The target is a cupin from Alphaproteobacteria.

Target sequence: MDFENITGVAKMAKTIDIEGEVSQMKFLEGRNRFSDTTGVFARLGEYRGDSMISAGGFSGTSQWERHPNGDEIVQIIKGSTKVILLTEDGPEEHNLNAGMFIIVPQNTWHQFNAPDGVTLMTTTPQPTEHIEEEFPPEEK

Starting binder: SKADMTDEELDAYYRPFTEAQLRQALKRALYIHWLAVKEARENGAPPEVVRVIETQEAIIRLVRQNLQRIAEARQ

Predicted complex (target, then binder):
Amino acid sequence: MDFENITGVAKMAKTIDIEGEVSQMKFLEGRNRFSDTTGVFARLGEYRGDSMISAGGFSGTSQWERHPNGDEIVQIIKGSTKVILLTEDGPEEHNLNAGMFIIVPQNTWHQFNAPDGVTLMTTTPQPTEHIEEEFPPEEK
Amino acid sequence: SKADMTDEELDAYYRPFTEAQLRQALKRALYIHWLAVKEARENGAPPEVVRVIETQEAIIRLVRQNLQRIAEARQ
């Protein structure tokens, strides 16, 4: 118990059953950069006031994304995925399986490629920038 | 098309880019190059794949030159 909260509104801890929440969502098969992800990701809670904890499952390929306001934690709950990060030293390809996670650095374009399917949980600083294009844009 | 540009033209093309834009351009060119090299290793290197590789190598070179010039201007 935190004495500083006696005079204010206390936040209560809440237990989240990740797989229970994900089981109520659509599993998105055959995802590509144009797929509608409505109903795929469960919003599990907020973290630090600036980040959303989400979880969902899909097979196929995500859009390119980046998070300008911080690093993202991506945890694999079930299945597997490749994560491609675009860096100044060249692309990095990381293979992740259940029980593994990666920290995607702030402002790093990344894409998931999960031909055999993946369920993942993310802690994501808001907002997310994403694109439909095959390659992140080159600006002039 | 950047494939048709000389080094002088590519340098001029990237000159108005900010440092952040140049870093993004570098990441993109490195990715496209990486994909084309994989394609060549797996399926052979027809002229169109070779052209992509060579174009991205030129872009990488000239983007790095422009990043160098920005770094030197801060001295």

The structures and the effects on binding described here all come from prediction, and none has been measured.

Round 1 makes Y14R/R28A, and predicted affinity falls sharply. In the starting design, the binder's Y14, on helix 1, hydrogen-bonds to the target's E138. R28, on helix 2, lies against target F135 and E138 and hydrogen-bonds to the backbone of P136. The variant has no reliable pose. Alanine cannot reach as arginine does, but either edit could be responsible.

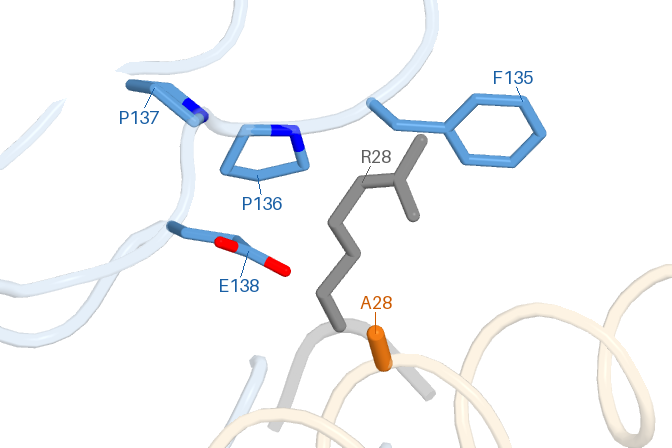
R28A beside target F135, P136, P137 and E138, with the old side chain in gray, the new one in orange and target residues in blue. Dashes in these pictures mark polar contacts in a single prediction; the text follows the consensus of the predictions, so the two can differ.

Round 2, R28M/K38E, is predicted to be deleterious, and the binder cannot be placed with confidence. Methionine keeps much of R28's length but cannot donate its hydrogen bond to target P136. K38 only grazes target E93, and glutamate would bring a like charge near it.

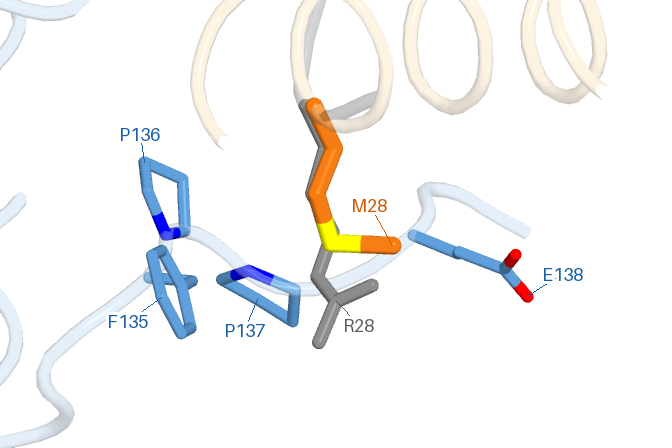
R28M with target F135, P136, P137 and E138.

In round 3, K27M/W34V scores far below the starting design. Both positions are on helix 2, where K27 rests on target L86, T87 and E88, and W34 covers P91 and E93. No dependable pose emerges. Methionine roughly preserves lysine's shape, so losing the broad tryptophan ring seems the likelier cause.

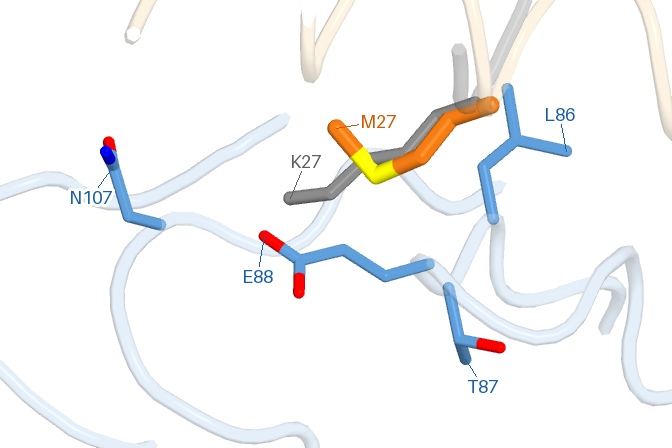
K27M with target L86, T87, E88 and N107.

The calculation strongly disfavors W34E/L35F in round 4, leaving the binding mode unresolved. The first edit puts an acid where the ring met target P91 and the acidic E93. The second enlarges a leucine already touching target F135. Repulsion, lost packing and crowding are all plausible.

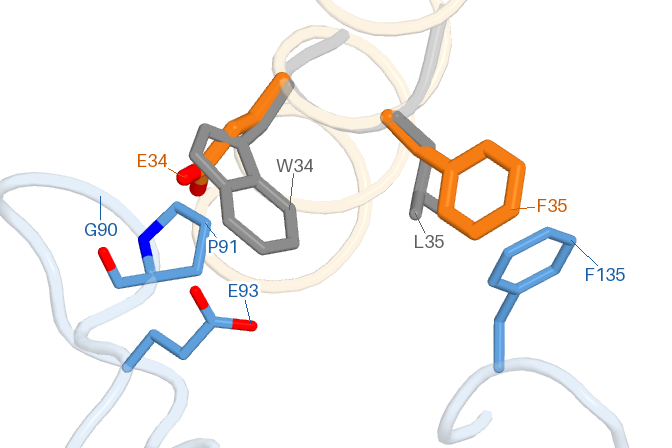
W34E/L35F laid onto the earlier design's pose, with target G90, P91, E93 and F135.

Round 5 tries Y14R/Q21T, which is expected to hurt badly and yields no trustworthy complex. Threonine shortens the side chain that Q21, on helix 2, lays against target E139. Y14R has now appeared in two large losses, which suggests that a positive charge cannot simply replace the tyrosine at target E138, though the edit is never tested alone.

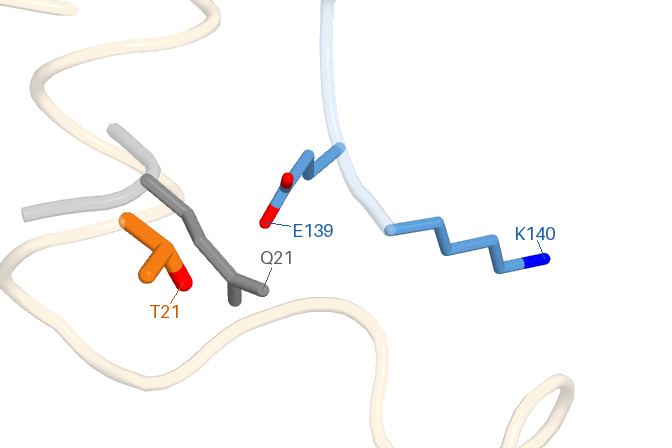
Q21T laid onto the earlier design's pose, with target E139 and K140.

With Q24N/K27L in round 6, predicted affinity rises sharply, and the variant becomes the incumbent. Q24 hydrogen-bonds to target W109 and the backbone of P137, whereas the shorter N24 only brushes that region. L27 keeps the contacts with target L86, T87 and E88, and a branched hydrocarbon may suit L86 better than a flexible, charged lysine.

Elsewhere, binder W34 now reaches target I84, K38 forms a salt bridge with target E93, and binder R64, on helix 3, hydrogen-bonds to the backbone of target E88. The whole binder may be seated better, but the credit cannot be divided between the edits.

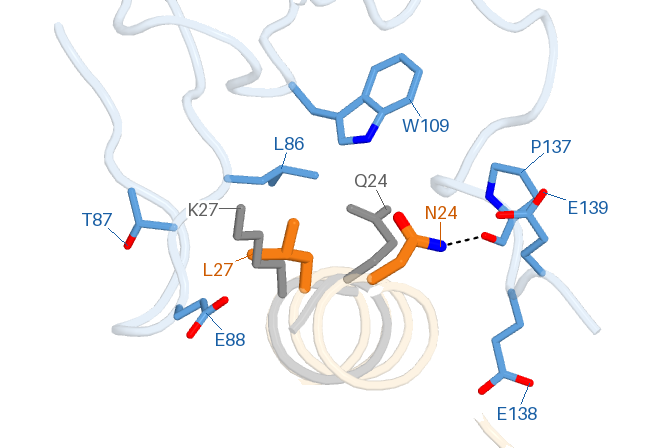
Q24N/K27L with target L86, T87, E88, W109, P137, E138 and E139.

Round 7, A25L/L27R, scores far below the incumbent. L25 touches target E138 as the alanine does. R27 keeps leucine's partners and adds a salt bridge to target E88, but it also sits close to the positive charge of target R66. Binder W34 loses I84, and binder R64 loses its backbone bond. Repulsion may outweigh the new salt bridge, or the bulk at 25 may disturb the fit.

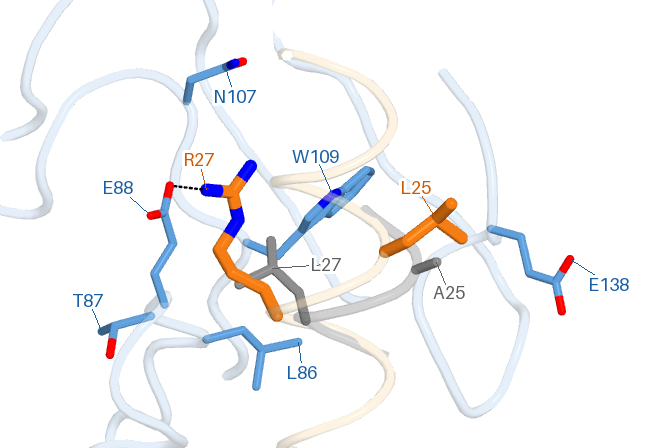
A25L/L27R with target L86, T87, E88, N107, W109 and E138.

Predicted affinity holds about level for K2L/N24Y in round 8, so the incumbent stays. The binder's N-terminal loop gives up the salt bridge from K2 to target E138. Y24 goes well beyond asparagine's light touch, lying against target F135, P137 and E138 and hydrogen-bonding to the P136 backbone. Meanwhile, binder L27 loses L86 and binder Y31 loses P91, so gains and losses may cancel.

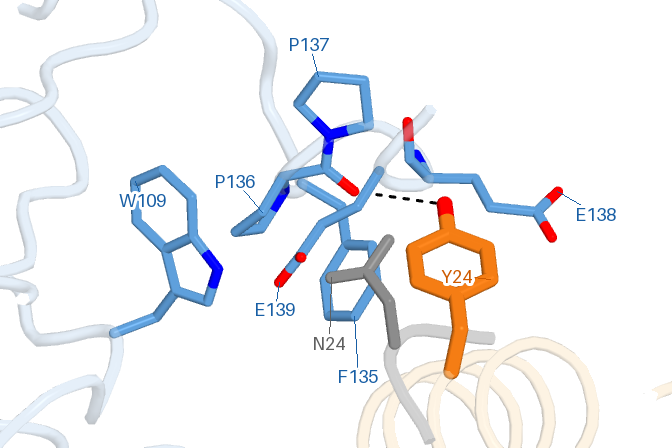
N24Y with target W109, F135, P136, P137, E138 and E139.

Round 9 brings F17Y/K38E, which is predicted to be neutral and is not kept. F17, in the loop before helix 2, rests on target K140, while the tyrosine instead hydrogen-bonds to E138. E38 loses the salt bridge to target E93 and finds no stable partner. The edits may offset each other, or both may matter little. That K38E is tolerated here points toward R28M as the problem in round 2, albeit on a different background.

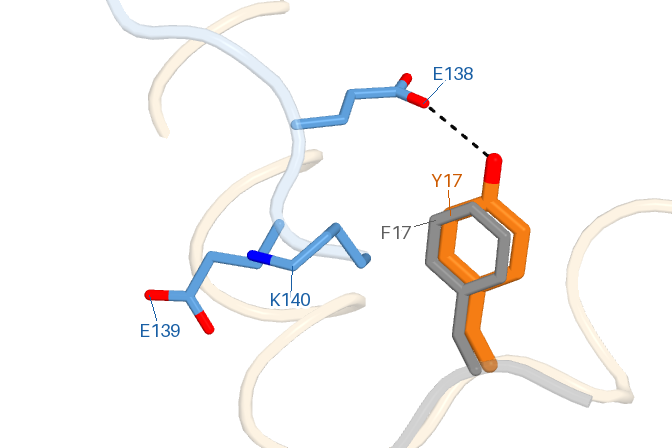
F17Y with target E138, E139 and K140.

In round 10, L26K/R28H is expected to hurt severely, and no convincing pose is found. Lysine could in principle pair with target E88, which L26 touches from helix 2. Histidine, however, is shorter than arginine and mostly uncharged, and probably cannot both cover target F135 and reach the P136 backbone.

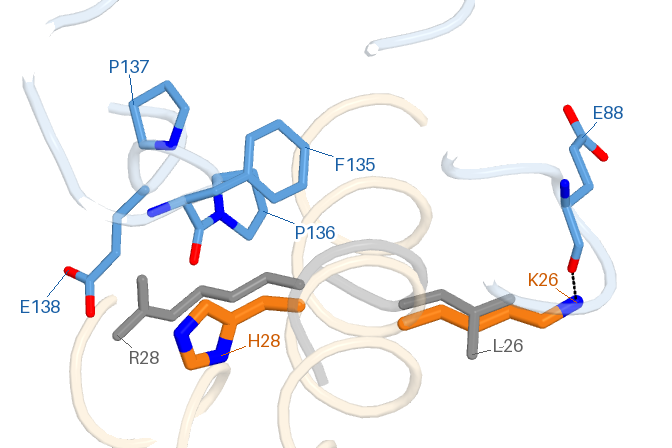
L26K/R28H with target E88, F135, P136, P137 and E138.

Round 11, K2G/L30F, is disfavored by the calculation. Glycine drops the salt bridge to target E138. On helix 2, F30 extends leucine's footprint on target E88 and G90 to D89 and P91, and binder N24 settles against E138. These added contacts do not explain the decline. The ring may fit the loop awkwardly, or glycine may loosen the binder's N-terminus.

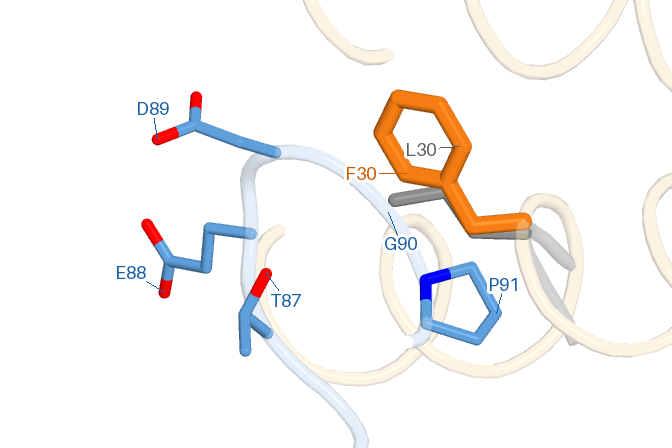
L30F with target T87, E88, D89, G90 and P91.

F17Y/L27V is predicted to be beneficial in round 12 and becomes the incumbent, carrying N24 forward. Y17 leaves target K140 to lie against E138 and hydrogen-bond to it. V27 retains leucine's contacts with target L86, T87 and E88, although binder W34 loses I84. Valine may fit this spot more neatly, or the tyrosine may offer a benefit that K38E masked in round 9.

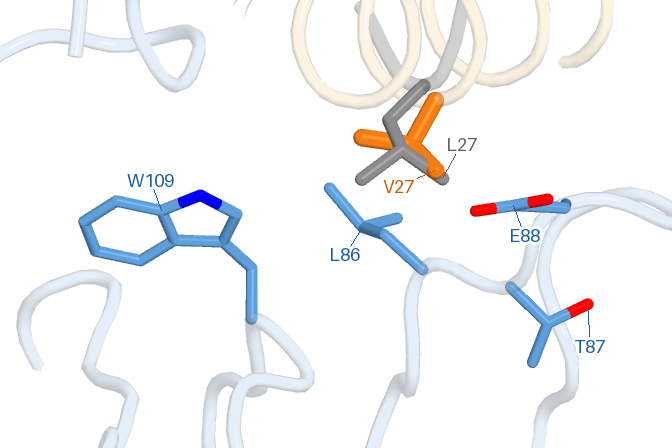
L27V with target L86, T87, E88 and W109.

Predicted affinity falls steeply with L26Y/R28S in round 13. Y26 still meets target E88, but S28 only skims F135 and loses both E138 and the P136 backbone bond. Binder R23, A25 and V27 also lose packing against target E88, E138 and T87, respectively. Together with the other replacements of R28, this suggests that the arginine anchors helix 2.

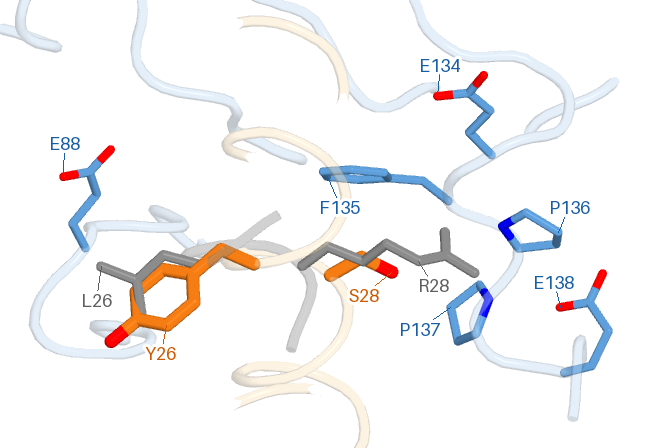
L26Y/R28S with target E88, E134, F135, P136, P137 and E138.

Round 14 tests N24L/Y31T, which scores far below the incumbent. There, N24 touches target E138 and hydrogen-bonds to R66. Leucine contacts E138 and E139 but cannot make that bond. Y31, on helix 2, spans target W64, L86, P91 and F135, while threonine reaches only L86 and F135.

Binder L30 gains target D89, but Y14 and R64 lose their hydrogen bonds and V27 loses T87. Since position 24 accepted tyrosine earlier, the missing ring at 31 is the stronger suspect.

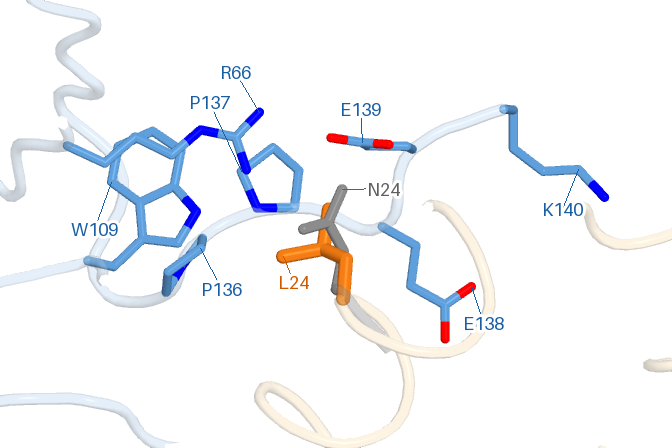
N24L with target R66, W109, P136, P137, E138, E139 and K140.

K2L/L30A, in round 15, is expected to hurt. L2 again makes no lasting contact, and A30 trades leucine's hold on target E88 and G90 for glancing contact with T87, G90 and P91. Binder N24 gains a bond to the target's E139 backbone and Y31 gains P136, while Y14's hydrogen bond and A25's contact with E138 disappear. K2L was tolerated in round 8, so an underfilled position 30 is the likelier explanation.

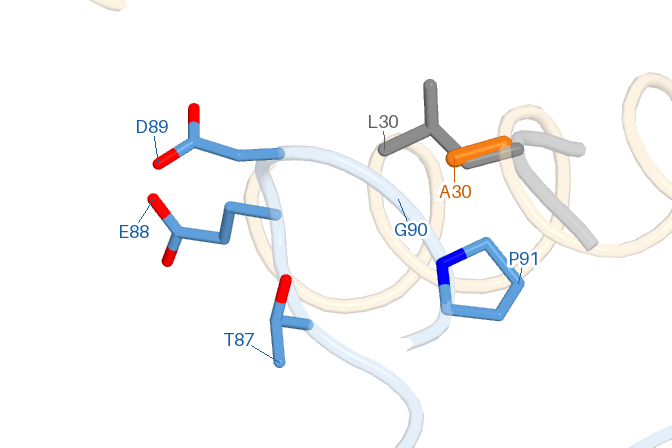
L30A with target T87, E88, D89, G90 and P91.

Round 16, L26D/Y31L, is predicted to be strongly deleterious, and the pose becomes uncertain. Aspartate puts a negative charge where L26 meets target E88. Leucine keeps position 31 hydrophobic but probably cannot stretch across target W64, L86, P91 and F135 as tyrosine does. Either could account for the loss.

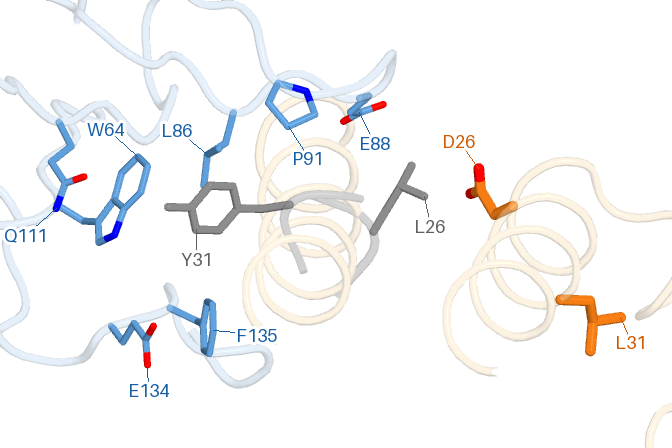
L26D/Y31L laid onto the earlier design's pose, with target W64, L86, E88, P91, Q111, E134 and F135.

The best design overall comes from round 12. It differs from the start by F17Y/Q24N/K27V, has a confidently modelled interface, and is predicted to bind much better.

Final binder: SKADMTDEELDAYYRPYTEAQLRNALVRALYIHWLAVKEARENGAPPEVVRVIETQEAIIRLVRQNLQRIAEARQ

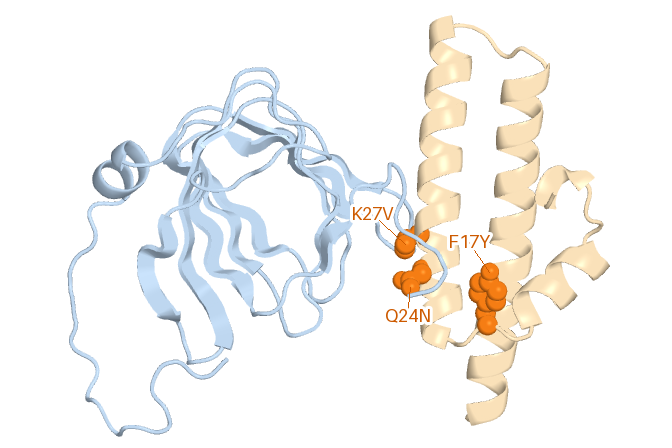
The final complex, with the target in pale blue, the binder in pale orange and side chains that differ from the start as orange spheres.

Against this target, the predictions favor a helix that contacts both the loop around E88 and the stretch from F135 to E139. Because every round pairs two edits, preferences at single positions remain inferences.

Binder R28, Y31 and W34 appear to carry the interface, as every variant that replaces one is disfavored. Position 28 seems to need arginine's reach and hydrogen bonding to cover target F135 and engage the P136 backbone. Position 31 calls for a large aromatic over target W64, L86, P91 and F135, and position 34 for another over P91 and E93. Binder I32 and L35 add hydrophobic contact with F135.

Around this core, the predictions favor valine or leucine at binder position 27, leucine at 26 and 30, alanine at 25, and tyrosines at 14 and 17 to hydrogen-bond to target E138. Asparagine at 24 can bond to target R66, though tyrosine is also tolerated, and the lysines at 2 and 38 look less essential.

The calculations argue against shrinking the anchoring side chains, against acids at 26 or 34 facing target E88 or E93, and against a positive charge at 27 near target R66. An extra contact or salt bridge does not by itself raise predicted affinity.